# Reading a Mixed Surface: A Nanobody Against an HPr-Family Protein

Some binding sites are plainly greasy and some are plainly charged. This one is both. Its middle is built from hydrophobic side chains on neighbouring strands, while asparagines, a histidine, an arginine and acidic residues sit among them and around the edges. A binder therefore has to bury nonpolar surface without stranding polar groups, and it has to place its own charges with care.

The target is an HPr family phosphocarrier protein from *Lacrimispora indolis*; proteins of this family are best known for relaying phosphate during bacterial sugar uptake. The binder is a nanobody, a single antibody domain that makes contact mainly through its loops, the CDRs, with some help from the framework that holds them. Residues in both chains are numbered sequentially from the first one shown.

Target sequence: MEAFNFKVRVPVGIHVRNALLLSQKTVHYQSNIALHKGNRVANAKKLMDIMILRVRCGDEILFIMEGPDEKEMLNGVREFCEKNL

Starting nanobody sequence: EVQLVESGGGLVQPGGSLRLSCVGSGRTERISSMGWYRQAPGQEPEFLARISRSGDTVYADSVKGRFTISRDLAKSTVYLQMDYLKPEDTAVYYCNALDMRYIASAWGQGTQVTVSS

In silico complex, binder last:
């Protein structure tokens, strides 16, 4: 199990474009990935699930990853967040 | 369904310790991991620690070295040992259970922790 906490800095928050890029990144991996915002949870491989969270600039989000390639997924997700969120 | 009940909260002086417990019941075989969050008034829940069924642990940087998560699989129970408590640790503490296969979670009702002189 890997976990990664991140504070969103991009002014638009998570919108359709960066949510799509996130989902395209995460579907590349075999591991499961949950995205938490507050008490809500989404499948971070599904664009609509990510969008429904309504993540805004300044929000704290948590990724939880479990599976055979969870360490590789963590590295990819961390890099994505640092460059795009 | 999974049901969670937290206990062990209370009033403690700065520098003190508390041990929280969270007992799971119902479909506990579906739980992939259990964790602790806290929420101060007017804020979103903050992740603290999580433990997987295999025993892997993850901590938020804010509590690393002060808080320790542990579990008893036979009792479907998770614990949070909180040491060197500070006034900023005052919050309602929530237990969470996560099913990673279906990306579904359950929450307890919370237990109040107050750190005050």
């Amino acid at each position: 199990m890997e976990a990664f906490n991140f504070k969103v800095r991009v002014p638009v928050g998570i919108h359709v474009r960066n949510a799509l890029l996130l989902s395209q990144k995460t579907v590349h991996y075999q591991s499961n990935i949950a995205l938490h915002k507050g008490n809500r949870v989404a499948n971070a491989k599904k664009l609509m699930d990510i969008m429904i969270l309504r993540v805004r600039c300044g929000d704290e989000i948590l990724f939880i990853m479990e599976g055979p390639d969870e360490k590789e997924m963590l590295n990819g997700v961390r890099e994505f967040c640092e460059k795009n969120l | 369904e999974v049901q969670l009940v937290e206990s062990g909260g209370g009033l403690v002086q700065p520098g003190g310790s508390l041990r929280l417990s969270c007992v799971g019941s119902g479909r506990t075989e579906r739980i992939s991991s259990m964790g602790w969050y806290r929420q101060a008034p007017g804020q979103e829940p903050e992740f603290l620690a999580r433990i997987s069924r295999s025993g892997d642990t993850v901590y938020a940087d804010s509590v690393k070295g002060r808080f320790t998560i542990s579990r008893d699989l036979a009792k479907s129970t998770v614990y949070l040992q909180m040491d060197y408590l500070k006034p900023e640790d005052t919050a309602v503490y929530y237990c969470n259970a996560l099913d990673m296969r279906y990306i579904a979670s359950a929450w307890g009702q919370g237990t109040q922790v107050t750190v005050s002189s």

Both the structures and the outcomes below were computed by a prediction model; no experiment has checked them.

## The starting interface

On the target, the hydrophobic part of the site includes F4, I33, A34, L62, I64 and M65. The polar part includes N5, N32, H36, N39, R40, N43 and E66, and the chain's first residue, M1, lies at one side.

In the starting nanobody, M100 of CDR3 reached into the middle, touching N32, I33, A34, I64, M65 and E66. Beside it, L98 met I64, and I103 covered A34, A42 and N43. From CDR2, R50 lay against M1 and I64, S52 against M1, and V58 against M1 and A3. D56 hydrogen-bonded to the backbone of M1 but sat close to the target's E70, which is also negative. The framework added Y37 (a hydrogen bond to H36 and contact with L62), F47 on L62, P45 on G38, and W107 at N39.

Each step below starts from the parent sequence, meaning the best design so far. A substitution is carried forward only if its design is predicted to improve on that parent.

## Step 1: I51L

I51 is in the binder's CDR2, and I51L was predicted to bind about as tightly as the parent sequence, which stayed unchanged. The isoleucine had only a marginal contact with the target's M1, and the leucine had no steady contact at all. Swapping one nonpolar side chain for another of equal size, at a spot that hardly meets the target, probably left little to gain or lose.

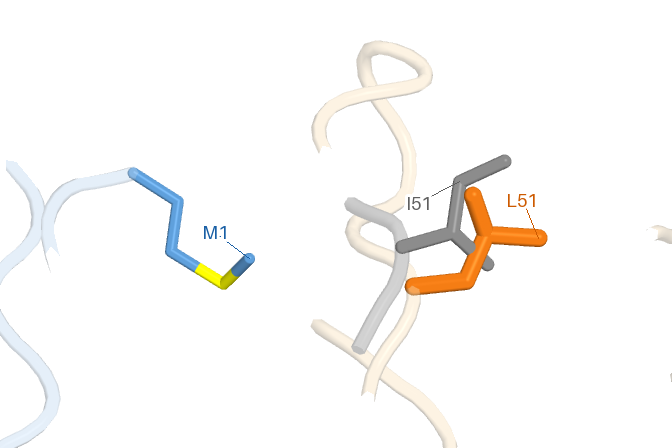
Close-up of I51L, with the old side chain in gray, the new one in orange and the target's M1 in blue. Here and below, any dashes link polar atoms that lie close in one sampled model; a bond that most other predictions lack is treated as absent in the text.

## Step 2: I51V

I51V, at the same CDR2 position, was again expected to leave affinity essentially level, and the parent sequence was kept. Valine is slightly smaller than isoleucine, and it kept the same marginal contact with the target's M1. The likely reading is that position 51 tolerates modest changes in nonpolar shape because it contributes little directly.

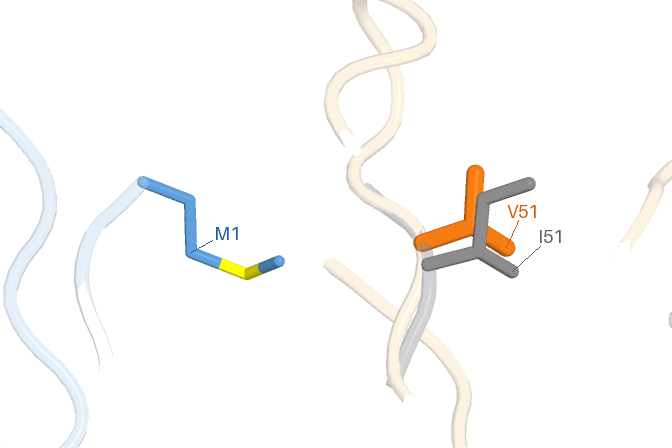
Close-up of I51V, with the target's M1 drawn.

## Step 3: S52T

S52T, also in CDR2, was predicted to bind more weakly than the parent sequence and was not kept. Both serine and threonine touched the target's M1, so the direct contact survived. The differences lay around it: the binder's R50 and V58 lost their contacts with M1, and I103 lost A42, while P45 gained N39. Threonine carries one more methyl group than serine, and that extra bulk may have disturbed its neighbours.

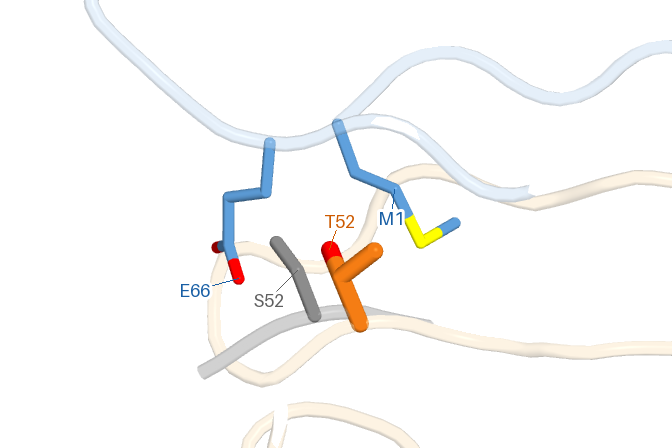
Close-up of S52T, with the target's M1 and E66 drawn.

## Step 4: V58M, L98A, I103Q

This step combined V58M in CDR2 with L98A and I103Q in CDR3, and the result was expected to be a much weaker binder. The parent sequence stayed. Before the change, V58 touched the target's M1 and A3, L98 touched I64, and I103 covered A34, A42 and N43. Afterwards the model could not place any of the three new side chains with confidence. L98A and I103Q both removed nonpolar surface facing a largely nonpolar patch, which may explain much of the fall, but the three effects cannot be separated.

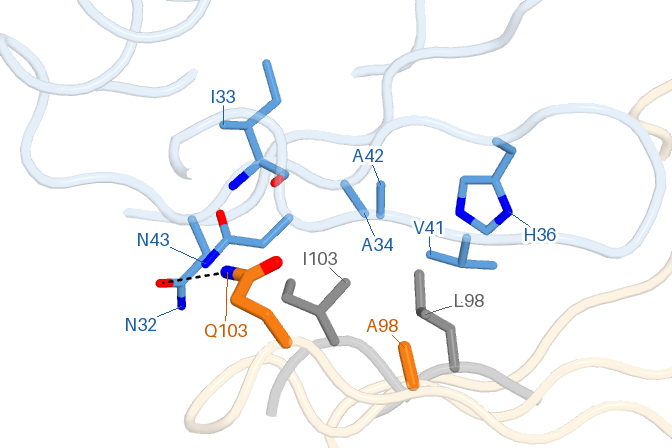
Close-up of L98A and I103Q, with the target's N32, I33, A34, H36, V41, A42 and N43 drawn.

## Step 5: D56S, S105Q

D56S in CDR2 and S105Q in CDR3 were made together, and the pair was predicted to bind more tightly. Both were carried into a new parent sequence. S56 kept the hydrogen bond to the backbone of the target's M1 without placing a negative charge near E70. At the other position, S105 had only grazed V41, whereas the longer Q105 rested on V41 and hydrogen-bonded to the backbone of N39. Elsewhere, V58 gained contact with E2 and I103 with V41. Relief of charge repulsion and the longer polar reach are both plausible contributors, and this step does not say which mattered more.

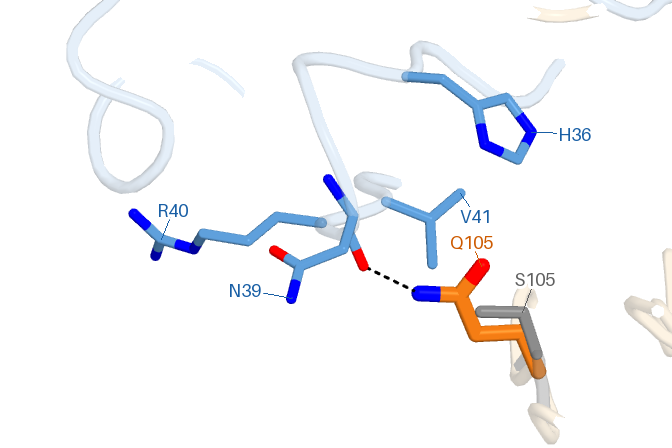
Close-up of S105Q, with the target's H36, N39, R40 and V41 drawn.

## Step 6: R50K

R50K, in CDR2, scored far below the parent sequence and was dropped. This is a surprise if one looks only at position 50, because lysine is also positively charged and still touched both M1 and I64 of the target. Other contacts shifted: V58 lost E2, L98 lost I64, and W107 lost its hydrogen bond to the backbone of N39, although Y37 gained one to H36. Positive charge alone is evidently not enough here in the model's view. The direct contacts do not explain why arginine was so strongly preferred.

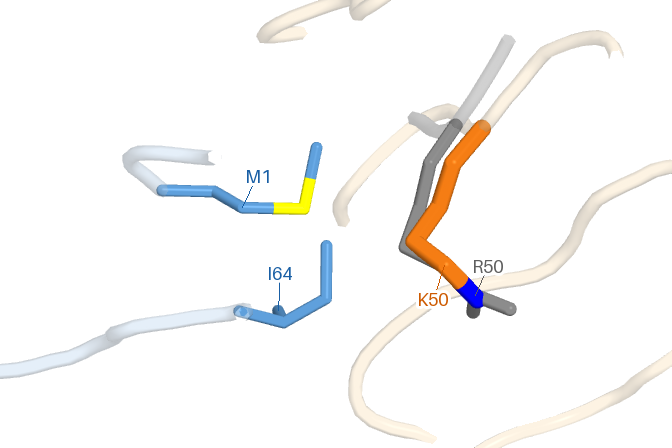
Close-up of R50K, with the target's M1 and I64 drawn.

## Step 7: M34L, S56E, Q105S

M34L in CDR1, S56E in CDR2 and Q105S in CDR3 were made together, and the design was expected to be a weaker binder than the parent sequence, which was retained. Position 34 had no steady contact with the target either way. E56 kept the hydrogen bond to the backbone of M1 but again put a negative charge near the target's E70. S105 lost the hydrogen bond to the backbone of N39 and only skimmed V41. V58 also lost E2, and I103 lost V41. The returning like charge is one likely cost, though the lost glutamine contacts could matter as much.

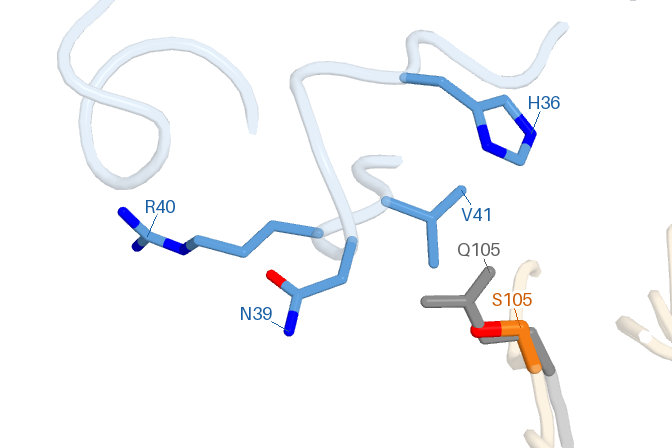
Close-up of Q105S, with the target's H36, N39, R40 and V41 drawn.

## Step 8: A104T

A104T, in CDR3, was predicted to enhance affinity and joined the parent sequence. Neither alanine nor threonine had a steady contact with the target, and no contact elsewhere was recorded as changing. Because the substitution was made alone, the predicted gain does belong to it, but the contacts offer no explanation. An effect on the loop itself is possible and remains a guess.

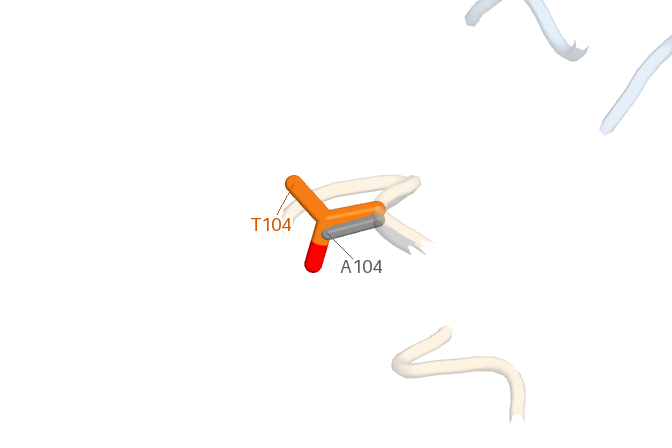
Close-up of A104T, with no target residue near enough to be drawn.

## Step 9: S33I, M100L

S33I in CDR1 was paired with M100L in CDR3, and the design was predicted to bind much more weakly. The parent sequence stayed. I33 gained a fuller contact with the target's M1 than serine had. M100, by contrast, had touched N32, I33, A34, I64, M65 and E66 and made a backbone hydrogen bond to N32; L100 kept only E66. P45 lost G38, R50 lost M1, and S56 lost its hydrogen bond to the backbone of M1. Leucine is shorter than methionine and may not fill the same space, but S33I could share the blame.

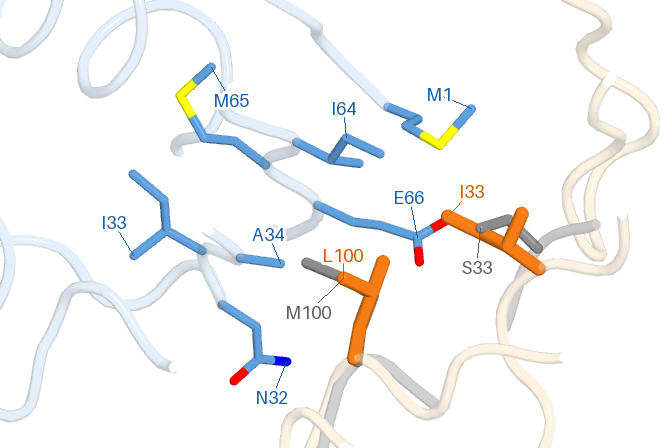
Close-up of S33I and M100L, with the target's M1, N32, I33, A34, I64, M65 and E66 drawn.

## Step 10: M34L, V58Y, D99N

M34L in CDR1, V58Y in CDR2 and D99N in CDR3 came together, and this design was expected to be a stronger binder. All three entered the parent sequence. Positions 34 and 99 had no steady contact with the target before or after. At position 58, valine had touched M1 and A3; tyrosine touched A3, F4 and L62 and hydrogen-bonded to the backbone of N5. Y37 gained a hydrogen bond to H36. S56 exchanged its hydrogen bond to the backbone of M1 for simple contact with that residue, and W107 lost its hydrogen bond to the backbone of N39. Tyrosine's large aromatic ring and polar hydroxyl suit a site that mixes nonpolar and polar groups, yet the other two substitutions may have contributed.

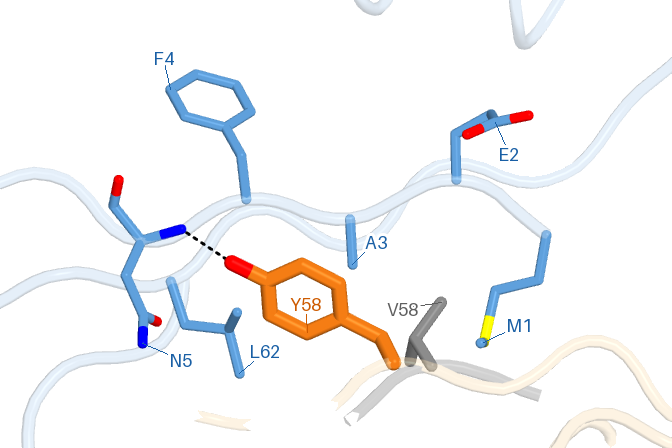
Close-up of V58Y, with the target's M1, E2, A3, F4, N5 and L62 drawn.

## Step 11: S56A, Q105R

S56A in CDR2 and Q105R in CDR3 were combined, and the design scored far below the parent sequence, which was kept. A56 had only a slight contact with the target's M1, where serine had rested more fully. R105 preserved the hydrogen bond to the backbone of N39 and the contact with V41, and it also met R40. Y37 lost its hydrogen bond to H36. Bringing one arginine against another places like charges together, a probable penalty, although the loss of the serine may also have counted.

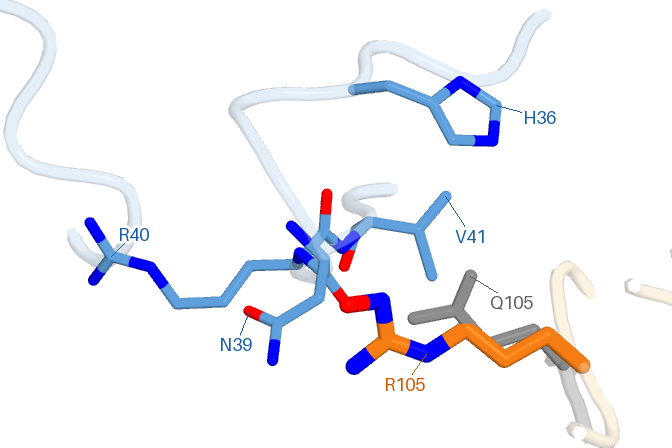
Close-up of Q105R, with the target's H36, N39, R40 and V41 drawn.

## Step 12: R50K, T57I, Y58N

R50K, T57I and Y58N, all in CDR2, were predicted together to reduce affinity greatly, so the parent sequence stood. K50 kept I64 but lost M1. I57 lost the faint contact that threonine had made with M1. N58 kept only A3, giving up F4, L62 and the hydrogen bond to the backbone of N5, and S56 lost M1. Asparagine is much smaller than tyrosine and has no ring to cover nonpolar surface, which probably hurt; the shares of the three changes remain unknown.

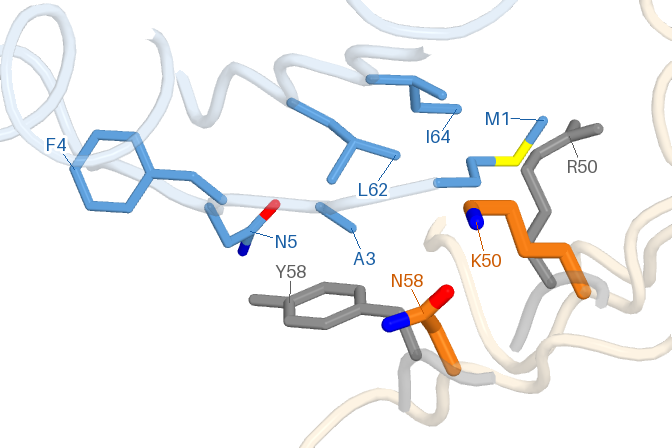
Close-up of R50K and Y58N, with the target's M1, A3, F4, N5, L62 and I64 drawn.

## Step 13: L98S, M100F

L98S and M100F, both in CDR3, gave a design expected to be a far weaker binder than the parent sequence, which was retained. L98 had been touching the target's H36 and I64, and M100 had held its broad central contacts along with the backbone hydrogen bond to N32. Neither replacement could be placed confidently. Serine offers little nonpolar surface and phenylalanine is bulkier and more rigid than methionine, so a poorer fit in the centre is a reasonable inference for the pair.

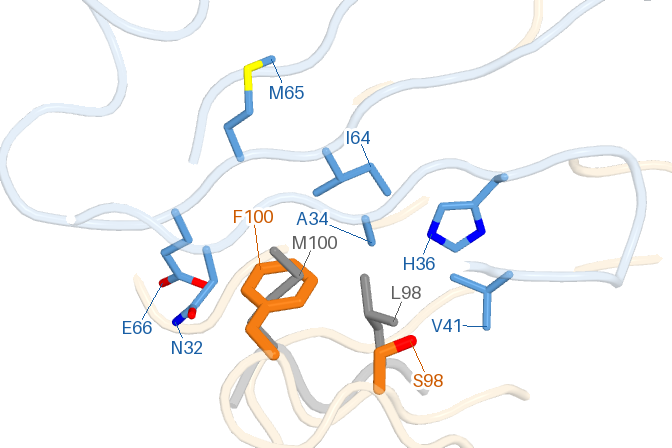
Close-up of L98S and M100F, with the target's N32, A34, H36, V41, I64, M65 and E66 drawn.

## Step 14: Y58K

Y58K, in CDR2, was predicted to match the parent sequence closely, and the parent was left as it was. The contacts nevertheless changed a good deal. Lysine gave up F4, L62 and the hydrogen bond to the backbone of N5, kept A3, and gained M1 and E2, including a salt bridge with E2. W107 regained its hydrogen bond to the backbone of N39, while Y37 lost H36 and S56 lost M1. The new attraction between opposite charges may have offset the lost aromatic contacts.

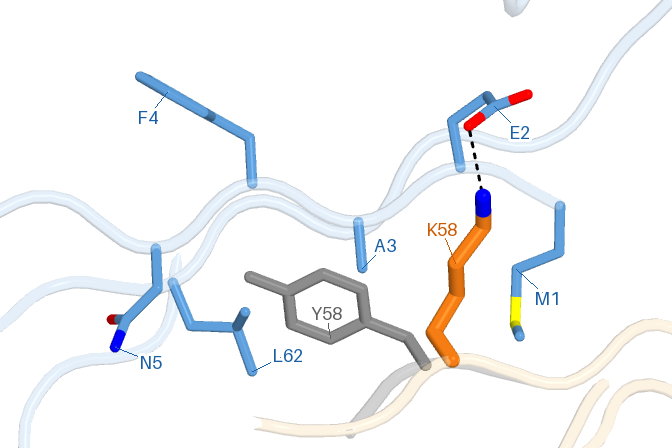
Close-up of Y58K, with the target's M1, E2, A3, F4, N5 and L62 drawn.

## Step 15: S52N, I103L

S52N in CDR2 and I103L in CDR3 were made together and were expected to reduce affinity, so neither was kept. N52 still touched the target's M1 and added a hydrogen bond to E66. L103 held A34 and N43 but lost A42. S56 traded its contact with M1 for a hydrogen bond to that residue's backbone. Leucine is as greasy as isoleucine but differently branched, so shape may matter at 103; the pairing leaves that unproven.

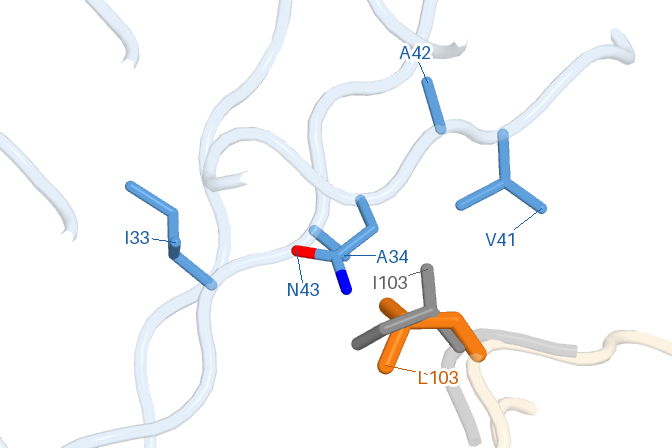
Close-up of I103L, with the target's I33, A34, V41, A42 and N43 drawn.

## Step 16: I103G

I103G, in CDR3, was predicted to bind much more weakly than the parent sequence and was rejected. Isoleucine had covered A34, A42 and N43, whereas glycine only brushed V41. M100 also lost its backbone hydrogen bond to N32. Glycine has no side chain to cover nonpolar surface, and because nothing else was changed, the predicted loss can be assigned to this position.

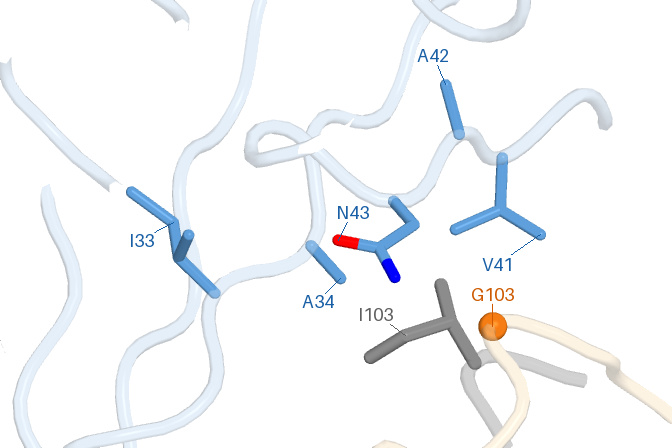
Close-up of I103G, with the target's I33, A34, V41, A42 and N43 drawn.

## Step 17: M100A

M100A, in CDR3, scored below the parent sequence, which was retained. Alanine kept contact with E66 but lost N32, I33, A34, I64 and M65, together with the backbone hydrogen bond to N32. There was some compensation: S32 formed a hydrogen bond to E66, L98 gained A34, and I103 gained V41. Against that, Y37 lost its hydrogen bond to H36, and L98 lost its contact there. Alanine's small side chain probably leaves the centre of the site underfilled.

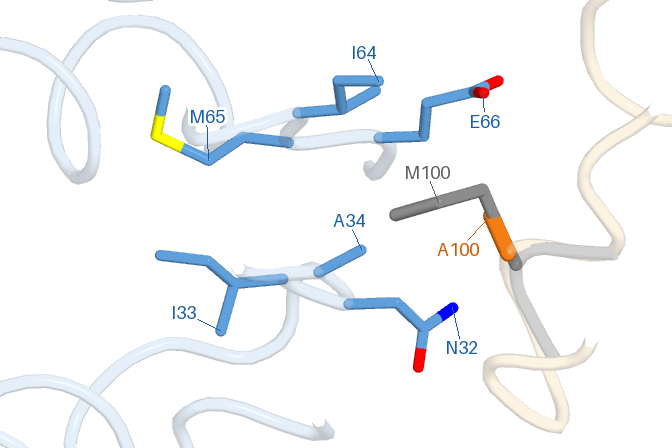
Close-up of M100A, with the target's N32, I33, A34, I64, M65 and E66 drawn.

## Step 18: Y58L

Y58L, in CDR2, was expected to be a weaker binder, and the parent sequence was kept. Leucine touched the target's M1 and A3 but lost F4, L62 and the hydrogen bond to the backbone of N5. Y37 lost its hydrogen bond to H36 as well. Leucine is nonpolar but has neither tyrosine's ring nor its hydroxyl, which probably accounts for part of the deficit.

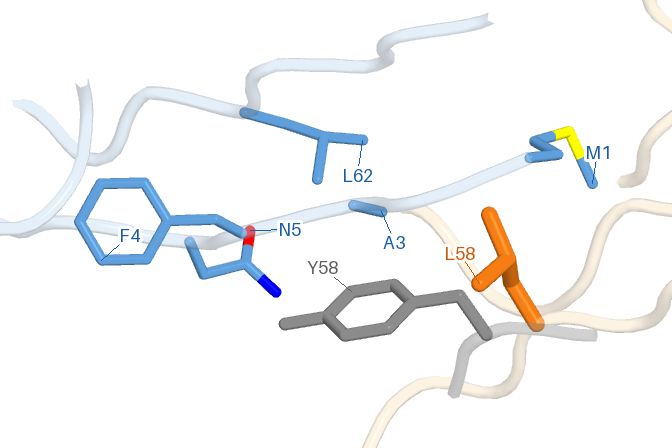
Close-up of Y58L, with the target's M1, A3, F4, N5 and L62 drawn.

## The final design

The best design overall was the parent sequence established at step 10. It carries D56S, S105Q, A104T, M34L, V58Y and D99N, and it is predicted to bind far more tightly than the starting nanobody. The model is confident of its interface, but whether it binds in reality is unknown.

Final nanobody sequence: EVQLVESGGGLVQPGGSLRLSCVGSGRTERISSLGWYRQAPGQEPEFLARISRSGSTYYADSVKGRFTISRDLAKSTVYLQMDYLKPEDTAVYYCNALNMRYITQAWGQGTQVTVSS

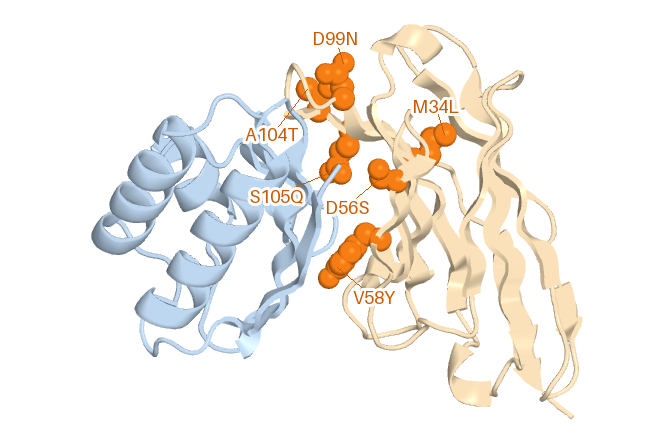
The whole final complex, with the target in pale blue, the binder in pale orange and the side chains that differ from the start shown as orange spheres.

## What this target wants from a binder

The predictions favor a nonpolar CDR3 core. Position 100 is best served by methionine: alanine alone was predicted to be weaker, and leucine and phenylalanine both appeared in much weaker designs, though with partners. Position 103 wants isoleucine against A34, A42 and N43. Glycine alone was very costly, while the evidence against leucine and glutamine comes from combinations. Leucine at 98 looks valuable beside H36 and I64, but its replacements were never isolated.

In CDR2, the predictions favor arginine at 50, and lysine is a poor substitute even though it shares the charge. Position 58 suits a large side chain with some polar character. Tyrosine spans A3, F4 and L62 and reaches the backbone of N5; lysine did equally well by pairing with E2; leucine alone fell short. Serine at 52 is favored over threonine.

At the edges, small and neutral seems best at 56, where acidic side chains sit near E70. Glutamine at 105 reaches N39 and V41 without setting a positive charge against R40. Both lessons rest on combined substitutions and should be held loosely. Threonine at 104 is favored for reasons the contacts do not show, and the parts played by L34 and N99 are unresolved.

What to avoid, on these predictions, is shrinking the nonpolar side chains at the centre, placing like charges against E70 or R40, and assuming that a retained contact means retained affinity. R50K and S52T both kept direct contacts and were still expected to bind more weakly.